# Minibinder mutations against a DUF2150 family protein

The target was a DUF2150 family protein from Halobacteriales.

Target sequence: MSTDESAEGDRELPEEFYSEERWNNWLTRLEDEDIDPENEDSARLLLNLQDDAAIAVAKIITAYRDDLLDEDEALDELEAFAAVVLDDVAIDDEDKAMLVDSVQMALHCVAASAEAFVVSGTPEEGTVAANIQAAVDAEADEEFDTAFNYCAQAGTLVIDGTDTDVSSIAADLEYGYVAEWVNGLDSLQDALSDPELVEEA

Starting binder sequence: PTLEENLLMLGLRYGGPWMFIIVKYELKKGATAEEVLELQEEFLKKNAPEETAKKFIKKIKEAYKEYLKENS

Modelled complex:
């Protein structure tokens, strides 16, 4: 059984990169947490959720780059990830629902960036900053599909190992769809810099 | 837009959904506009890089002053 091979190479291919149980455990913790402006744990919980999910995508990409997953297998894993984290969430609290929507917007961009990288690689020209500025310009024109595609394209450059610090760009964005998508790319860049992932690659 | 709506939108624009929720909560408790502006400034200083915090605090103050001018 591949489980015994996976026991010696467990760090190579897990059975699941991101389970529905893991996602639901995060949602349960959020539902149990009081939304209190004086409680910094609430804000940290949301960031931790987003970063946790982004690590799964980084692991899928690393496995793809190491030839442990072929293109079709990597796309299947990314689709499975998206099916878990982008599914509708039943949360009655309006503020918690708003915060989960924010995380899901970020993770949508992370998943789309990974899919674009696997299918098409990176653009021939352009920088992360140029693509994000194009996304901001498209958003200002209410061209939201175009704006999202520019953010995903920037994400392929992040996956490829850009020198650009996404956190600096994200920090300067006024709130909007692009800001949410770019916050996802920041989580992805951090996940790709994880020492455990670097050693596996 | 009302004063409260303006303060909420400034919170959202420069601090995102979390600052929107914080401003909403404090307004329900009866916070004054001055108290909300101080809260937003403190939030940005604590949660954003120093240069971004300075820039966004300045933008909030300028936008609020412009609101008062247009609604006076």

All structures and binding effects described here were predicted by computation, and none was measured in an experiment.

Mutant 1. In the binder's second helix, Pro17 was changed to Leu and Ile22 to Ala. Pro17 had rested against target Tyr175, and Ile22 against target Pro37. Computed binding fell steeply, and the starting design was kept. The mutant could not be placed on the target with confidence. A larger leucine may have crowded one contact, or a smaller alanine loosened the other, but this pair alone could not separate the effects.

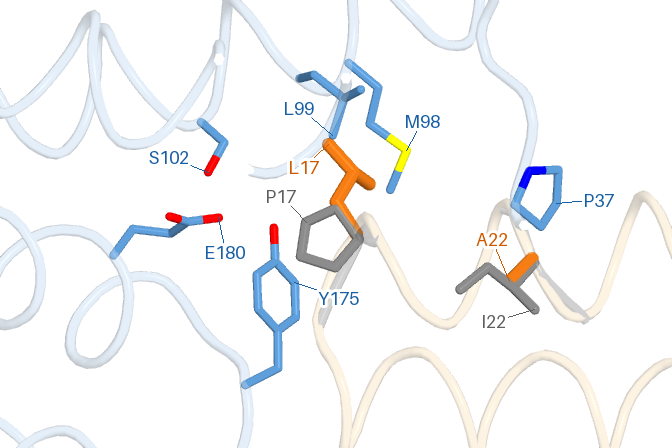
Pro17 to Leu and Ile22 to Ala, overlaid on the earlier pose, with old side chains in gray, new ones in orange and target residues, including Pro37, Met98 and Tyr175, in blue. In every panel, a dashed line is a polar contact in that particular model; some don't hold up in repeat predictions, and the text doesn't count them.

Mutant 2. Tyr14 to Gln, in the first helix, was combined with Lys29 to Arg, in the second. The tyrosine had lain against target Glu174, while the lysine only grazed target Glu38. The pair was expected to hurt binding and was set aside. No reliable bound structure emerged. Glutamine may have been a poor substitute for the broad aromatic face, though an effect of Arg29 could not be excluded.

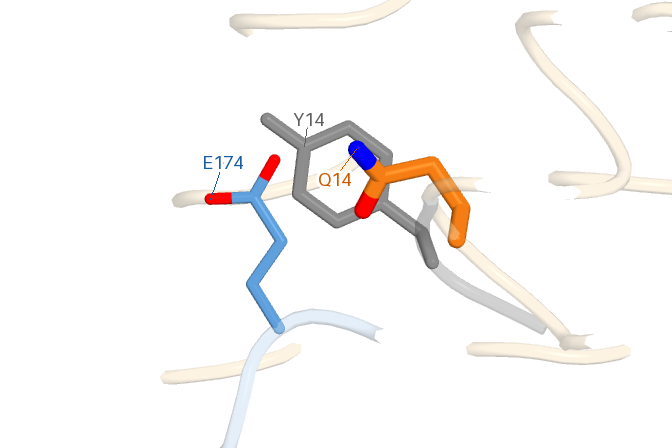
Tyr14 to Gln beside target Glu174.

Mutant 3. The only mutation was Arg13 to Tyr, at a first-helix position whose backbone had hydrogen-bonded to the backbone of target Tyr175. Computed binding went down sharply, so the starting design stood. The mutant's placement was uncertain, and the old contact did not explain the loss, since tyrosine has the same backbone groups. Arginine's positive charge may have mattered near this acidic surface.

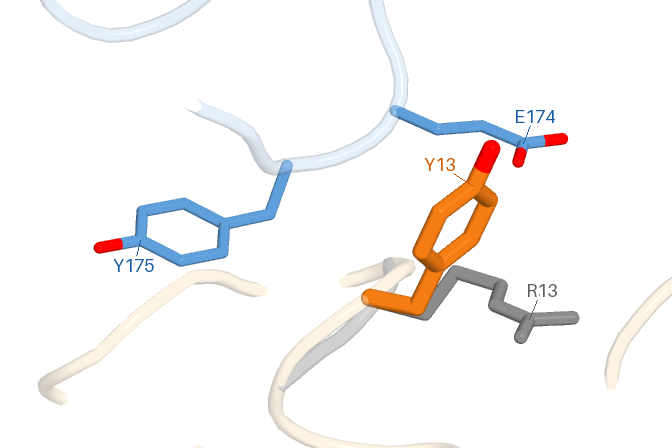
Arg13 to Tyr, overlaid on the earlier pose, with target Glu174 and Tyr175.

Mutant 4. This mutant carried Tyr25 to Arg in the second helix and Glu42 to Arg in the third. Tyr25 had leaned on target Pro37, and Glu42 had no lasting contact with the target. Computed binding went up, making this the best design so far. Arg25 formed a salt bridge with target Asp95 and a hydrogen bond to the backbone of target Ile35, while Arg42 found no steady partner. Binder Trp18 also reached target Leu46, and binder Ile21 met Pro37. Binder Lys46 lost its salt bridge with target Glu40, and binder Phe56 its contact with target Asp172. The polar links from Arg25 were the likeliest benefit, although both mutations made the binder more positive toward an acidic target.

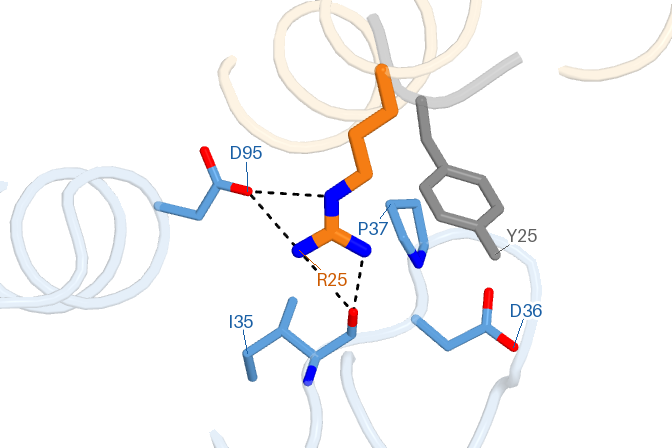
Tyr25 to Arg among target Ile35, Asp36, Pro37 and Asp95.

Mutant 5. Lys55 to Arg altered a residue of the binder's fourth helix that had formed a salt bridge with target Asp172. The mutation was expected to help, and it was carried forward. Arg55 kept the salt bridge and added a hydrogen bond to the backbone of the same aspartate. Its broad guanidinium group probably made it easier to engage side chain and backbone together.

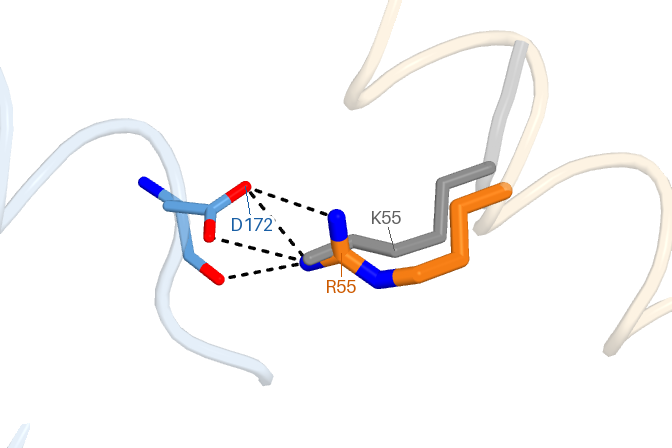
Lys55 to Arg next to target Asp172.

Mutant 6. Trp18 to Met, in the second helix, came with Glu51 to Lys, in the fourth. Trp18 had nestled among target Ile35, Pro37, Ser42, Ala43, Leu46 and Leu99, whereas Glu51 had no stable partner on the target. A large drop in computed binding followed, and neither mutation was kept. Met18 retained only Ser42 and Leu99, and Lys51 remained unengaged. Binder Ile21 lost Pro37 and binder Lys24 lost a salt bridge with target Glu94, although binder Arg13 gained contact with target Glu174. A slender methionine probably could not fill the space occupied by the indole ring.

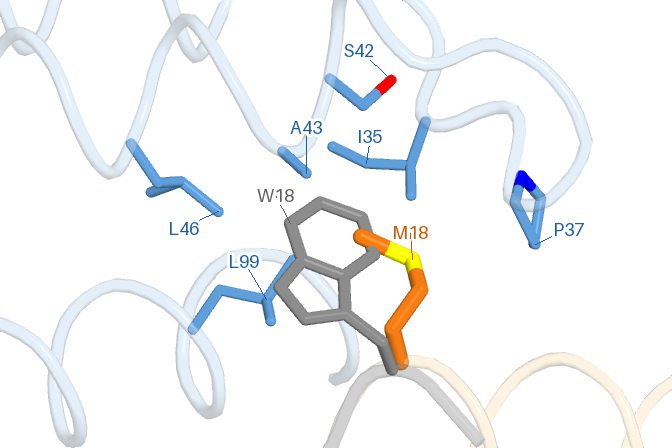
Trp18 to Met with target Ile35, Pro37, Ser42, Ala43, Leu46 and Leu99.

Mutant 7. The mutations were Glu4 to Lys and Arg25 to Lys. Glu4, in the first helix, had made no persistent target contact, while Arg25 had linked the backbone of target Ile35 with target Asp95. Together they were expected to hurt badly, and the best design so far was unchanged. Lys25 kept the backbone hydrogen bond but lacked the salt bridge, and binder Lys24 parted from target Glu94. Lys4 made no steady contact. Positive charge alone seemed insufficient at position 25, perhaps because lysine's amino group could not span both partners.

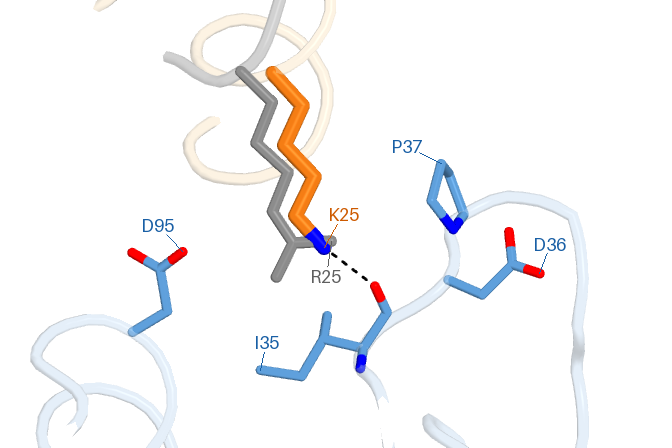
Arg25 to Lys near target Ile35, Asp36, Pro37 and Asp95.

Mutant 8. Phe20 to Lys, in the second helix, was paired with Lys59 to Met, in the fourth. Phe20 had pressed against target Met98, and Lys59 had formed a salt bridge with target Glu174. Computed binding went down, and the pair was dropped. Lys20 still touched Met98, now joined by binder Ile21, but Met59 only brushed Glu174. The cost may have come from losing the ion pair, from putting a charge beside a nonpolar side chain, or from both.

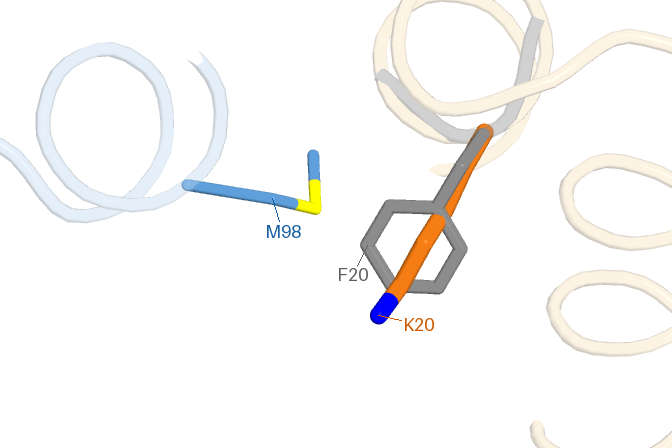
Phe20 to Lys beside target Met98.

Mutant 9. Lys24 was changed to Gly and Phe56 to Leu. From the second helix, Lys24 had made salt bridges with target Glu94 and Asp95; from the fourth, Phe56 had lain against target Leu173 and Glu174. Computed binding fell far below that of the best design so far, which was retained. No dependable arrangement of the complex was found. Glycine removed the charge and may have weakened the helix, while leucine offered less surface than the aromatic ring.

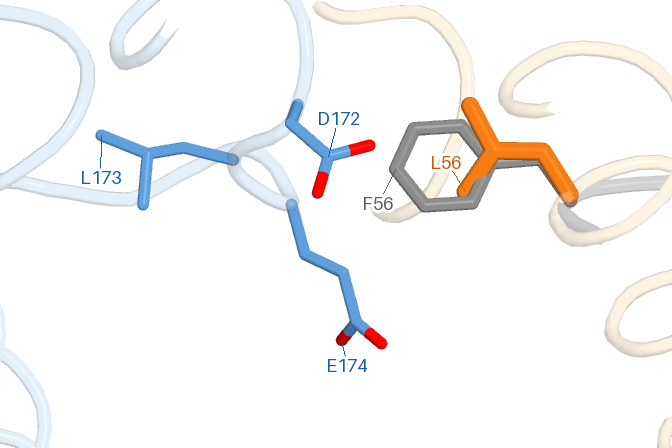
Phe56 to Leu, overlaid on the earlier pose, with target Asp172, Leu173 and Glu174.

Mutant 10. Pro17 to Ala and Trp18 to Glu changed neighbors in the second helix. Pro17 had touched target Met98 and Tyr175, and Trp18 had covered the patch around target Ile35, Leu46 and Leu99. The mutations were expected to hurt severely and were discarded. The new contacts could not be assigned with confidence. A carboxylate would be costly to bury in that largely nonpolar patch, though losing the proline may have contributed too.

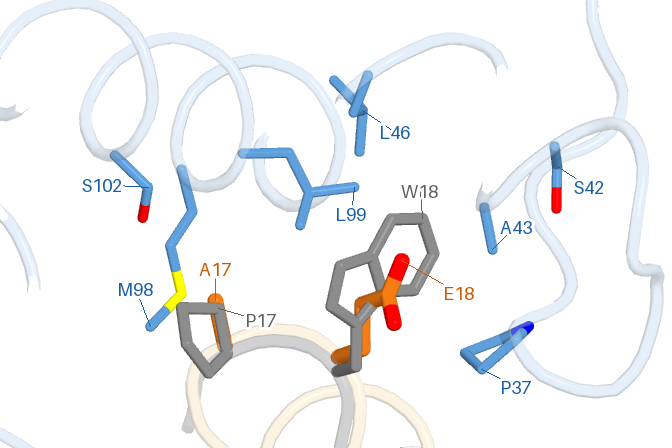
Pro17 to Ala and Trp18 to Glu with target residues including Pro37, Leu46, Met98 and Leu99.

Mutant 11. Ile22 to Ala was combined with Arg55 to Lys. Ile22 had contacted target Pro37 and Glu38, and Arg55 had held both the side chain and backbone of target Asp172. Computed binding rose, and this became the best design so far. Ala22 still touched Pro37, while Lys55 kept only the salt bridge. Target Glu38, no longer against residue 22, gained a salt bridge with binder Arg42 and a hydrogen bond from binder Lys46 to its backbone. This design differed from mutant 4 only by Ala22, so the credit pointed to alanine, which plausibly let the third helix approach Glu38. That also cast suspicion on Leu17 in mutant 1, although Arg25 and Arg42 had been absent then.

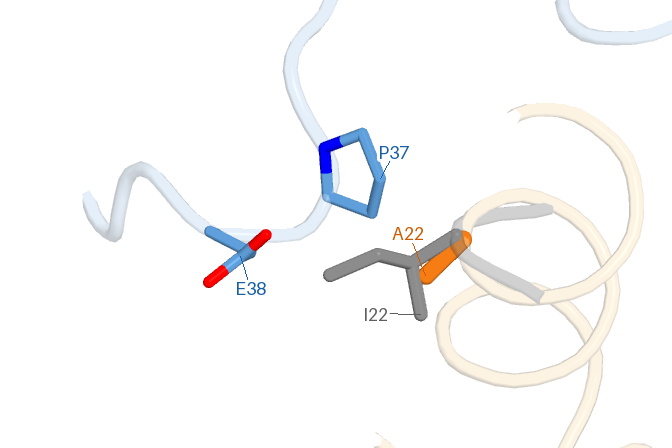
Ile22 to Ala beside target Pro37 and Glu38.

Mutant 12. Gly16 to Trp was made together with Phe56 to Tyr. Gly16, in the loop between the first two helices, had scarcely reached target Tyr175, and Phe56 had rested on target Leu173 and Glu174. Computed binding dropped a long way, and both mutations were left behind. Yet Trp16 contacted target Tyr175, Ala179 and Asn183 and hydrogen-bonded to the Leu173 backbone. Tyr56 hydrogen-bonded to the backbones of target Asp172 and Leu173 and touched Glu174, as binder Arg13 now did. These contacts did not explain the result. Strain in a loop suited to glycine, or the cost of burying a hydroxyl, may have outweighed them.

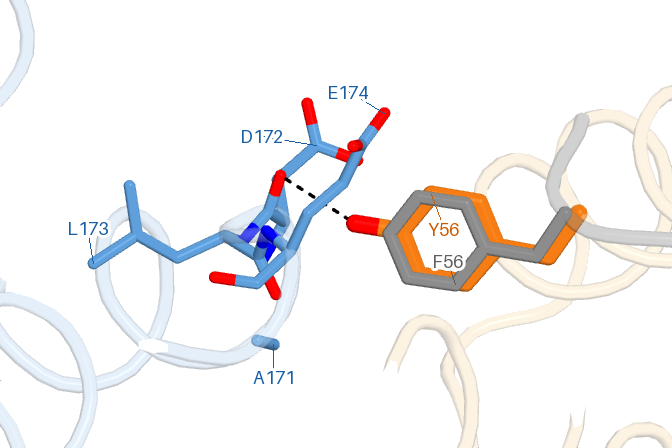
Phe56 to Tyr with target Ala171, Asp172, Leu173 and Glu174.

Mutant 13. Trp18 to Glu was tried with Phe20 to Ile. The tryptophan had occupied its patch beside target Leu99, and the phenylalanine had met target Met98. This pair was expected to hurt greatly and was not adopted. The mutant had no well-defined position on the target. As in mutant 10, exchanging the indole for an acid was the likely cause, but the effect of Ile20 was not isolated.

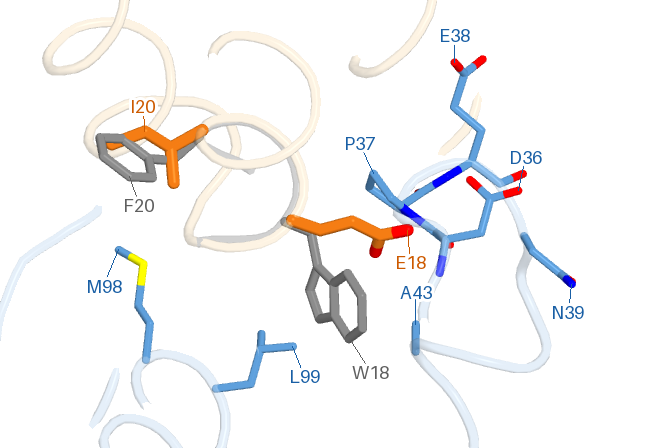
Trp18 to Glu and Phe20 to Ile, overlaid on the earlier pose, with target residues including Pro37, Ala43, Met98 and Leu99.

Mutant 14. Arg25 to Ile was made alone, replacing the side chain that joined target Asp95 and the backbone of target Ile35. Computed binding went down steeply, so arginine stayed. Ile25 lay against target Pro37 and made neither polar link. Like the original tyrosine, it offered packing where the target apparently preferred a charged hydrogen-bond donor.

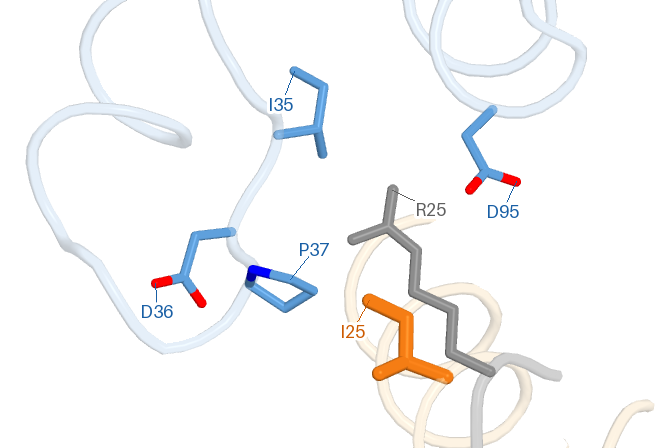
Arg25 to Ile among target Ile35, Asp36, Pro37 and Asp95.

Mutant 15. Arg13 to Val accompanied Thr52 to Lys. Arg13 had shared a backbone hydrogen bond with target Tyr175, and Thr52, in the fourth helix, had hydrogen-bonded to target Asp172. The result was a large fall in computed binding, and the mutant was set aside. Val13 kept the backbone bond and touched target Glu174, while Lys52 gave up Asp172 to lie against target Ala171. Binder Pro49 lost Ala171 and binder Phe56 lost Glu174, although binder Pro17 reached target Leu99 and binder Phe43 reached target Pro37. The long lysine may have unsettled the fourth helix, and removing Arg13 may again have cost a useful charge.

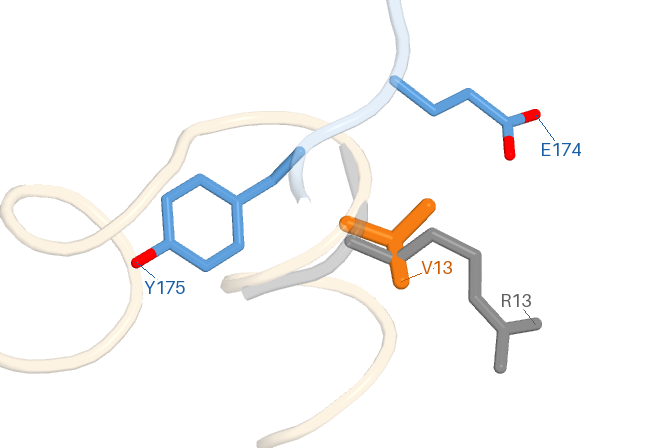
Arg13 to Val beside target Glu174 and Tyr175.

The best design overall was mutant 11, with computed binding far above that of the start. It carried Ile22 to Ala, Tyr25 to Arg and Glu42 to Arg, and its interface was predicted with confidence.

Final binder sequence: PTLEENLLMLGLRYGGPWMFIAVKRELKKGATAEEVLELQERFLKKNAPEETAKKFIKKIKEAYKEYLKENS

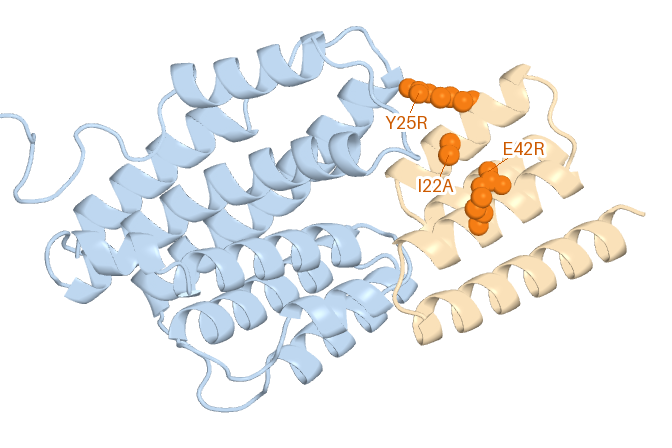
The whole final complex, with the target in pale blue, the binder in pale orange and the side chains that differ from the start as orange spheres.

For this target, the predictions favored a nonpolar core on the binder's second helix. Trp18 supplied a large aromatic surface for the patch around target Ile35, Leu46 and Leu99, supported by binder Pro17 and Phe20 on target Met98 and binder Ile21 on target Pro37 and Leu99. Position 22 did better with a small alanine, and position 25 with arginine, which reached both target Asp95 and the Ile35 backbone.

Around that core, the favored design met target acids with basic side chains: Lys24 at Glu94 and Asp95, Arg42 at Glu38, Lys55 at Asp172 and Lys59 at Glu174. Arginine at 55 was predicted to help on its own but was never combined with Ala22. Binder Arg13, Tyr14, Thr52 and Phe56 held the target stretch from Asp172 to Tyr175.

The predictions most directly disfavored tyrosine at binder position 13 and isoleucine at 25. Paired mutations also argued, less conclusively, against replacing Trp18 or Pro17, using lysine at 25, enlarging Gly16 or removing the charges at 24 and 59. Additional contacts alone did not ensure better computed binding.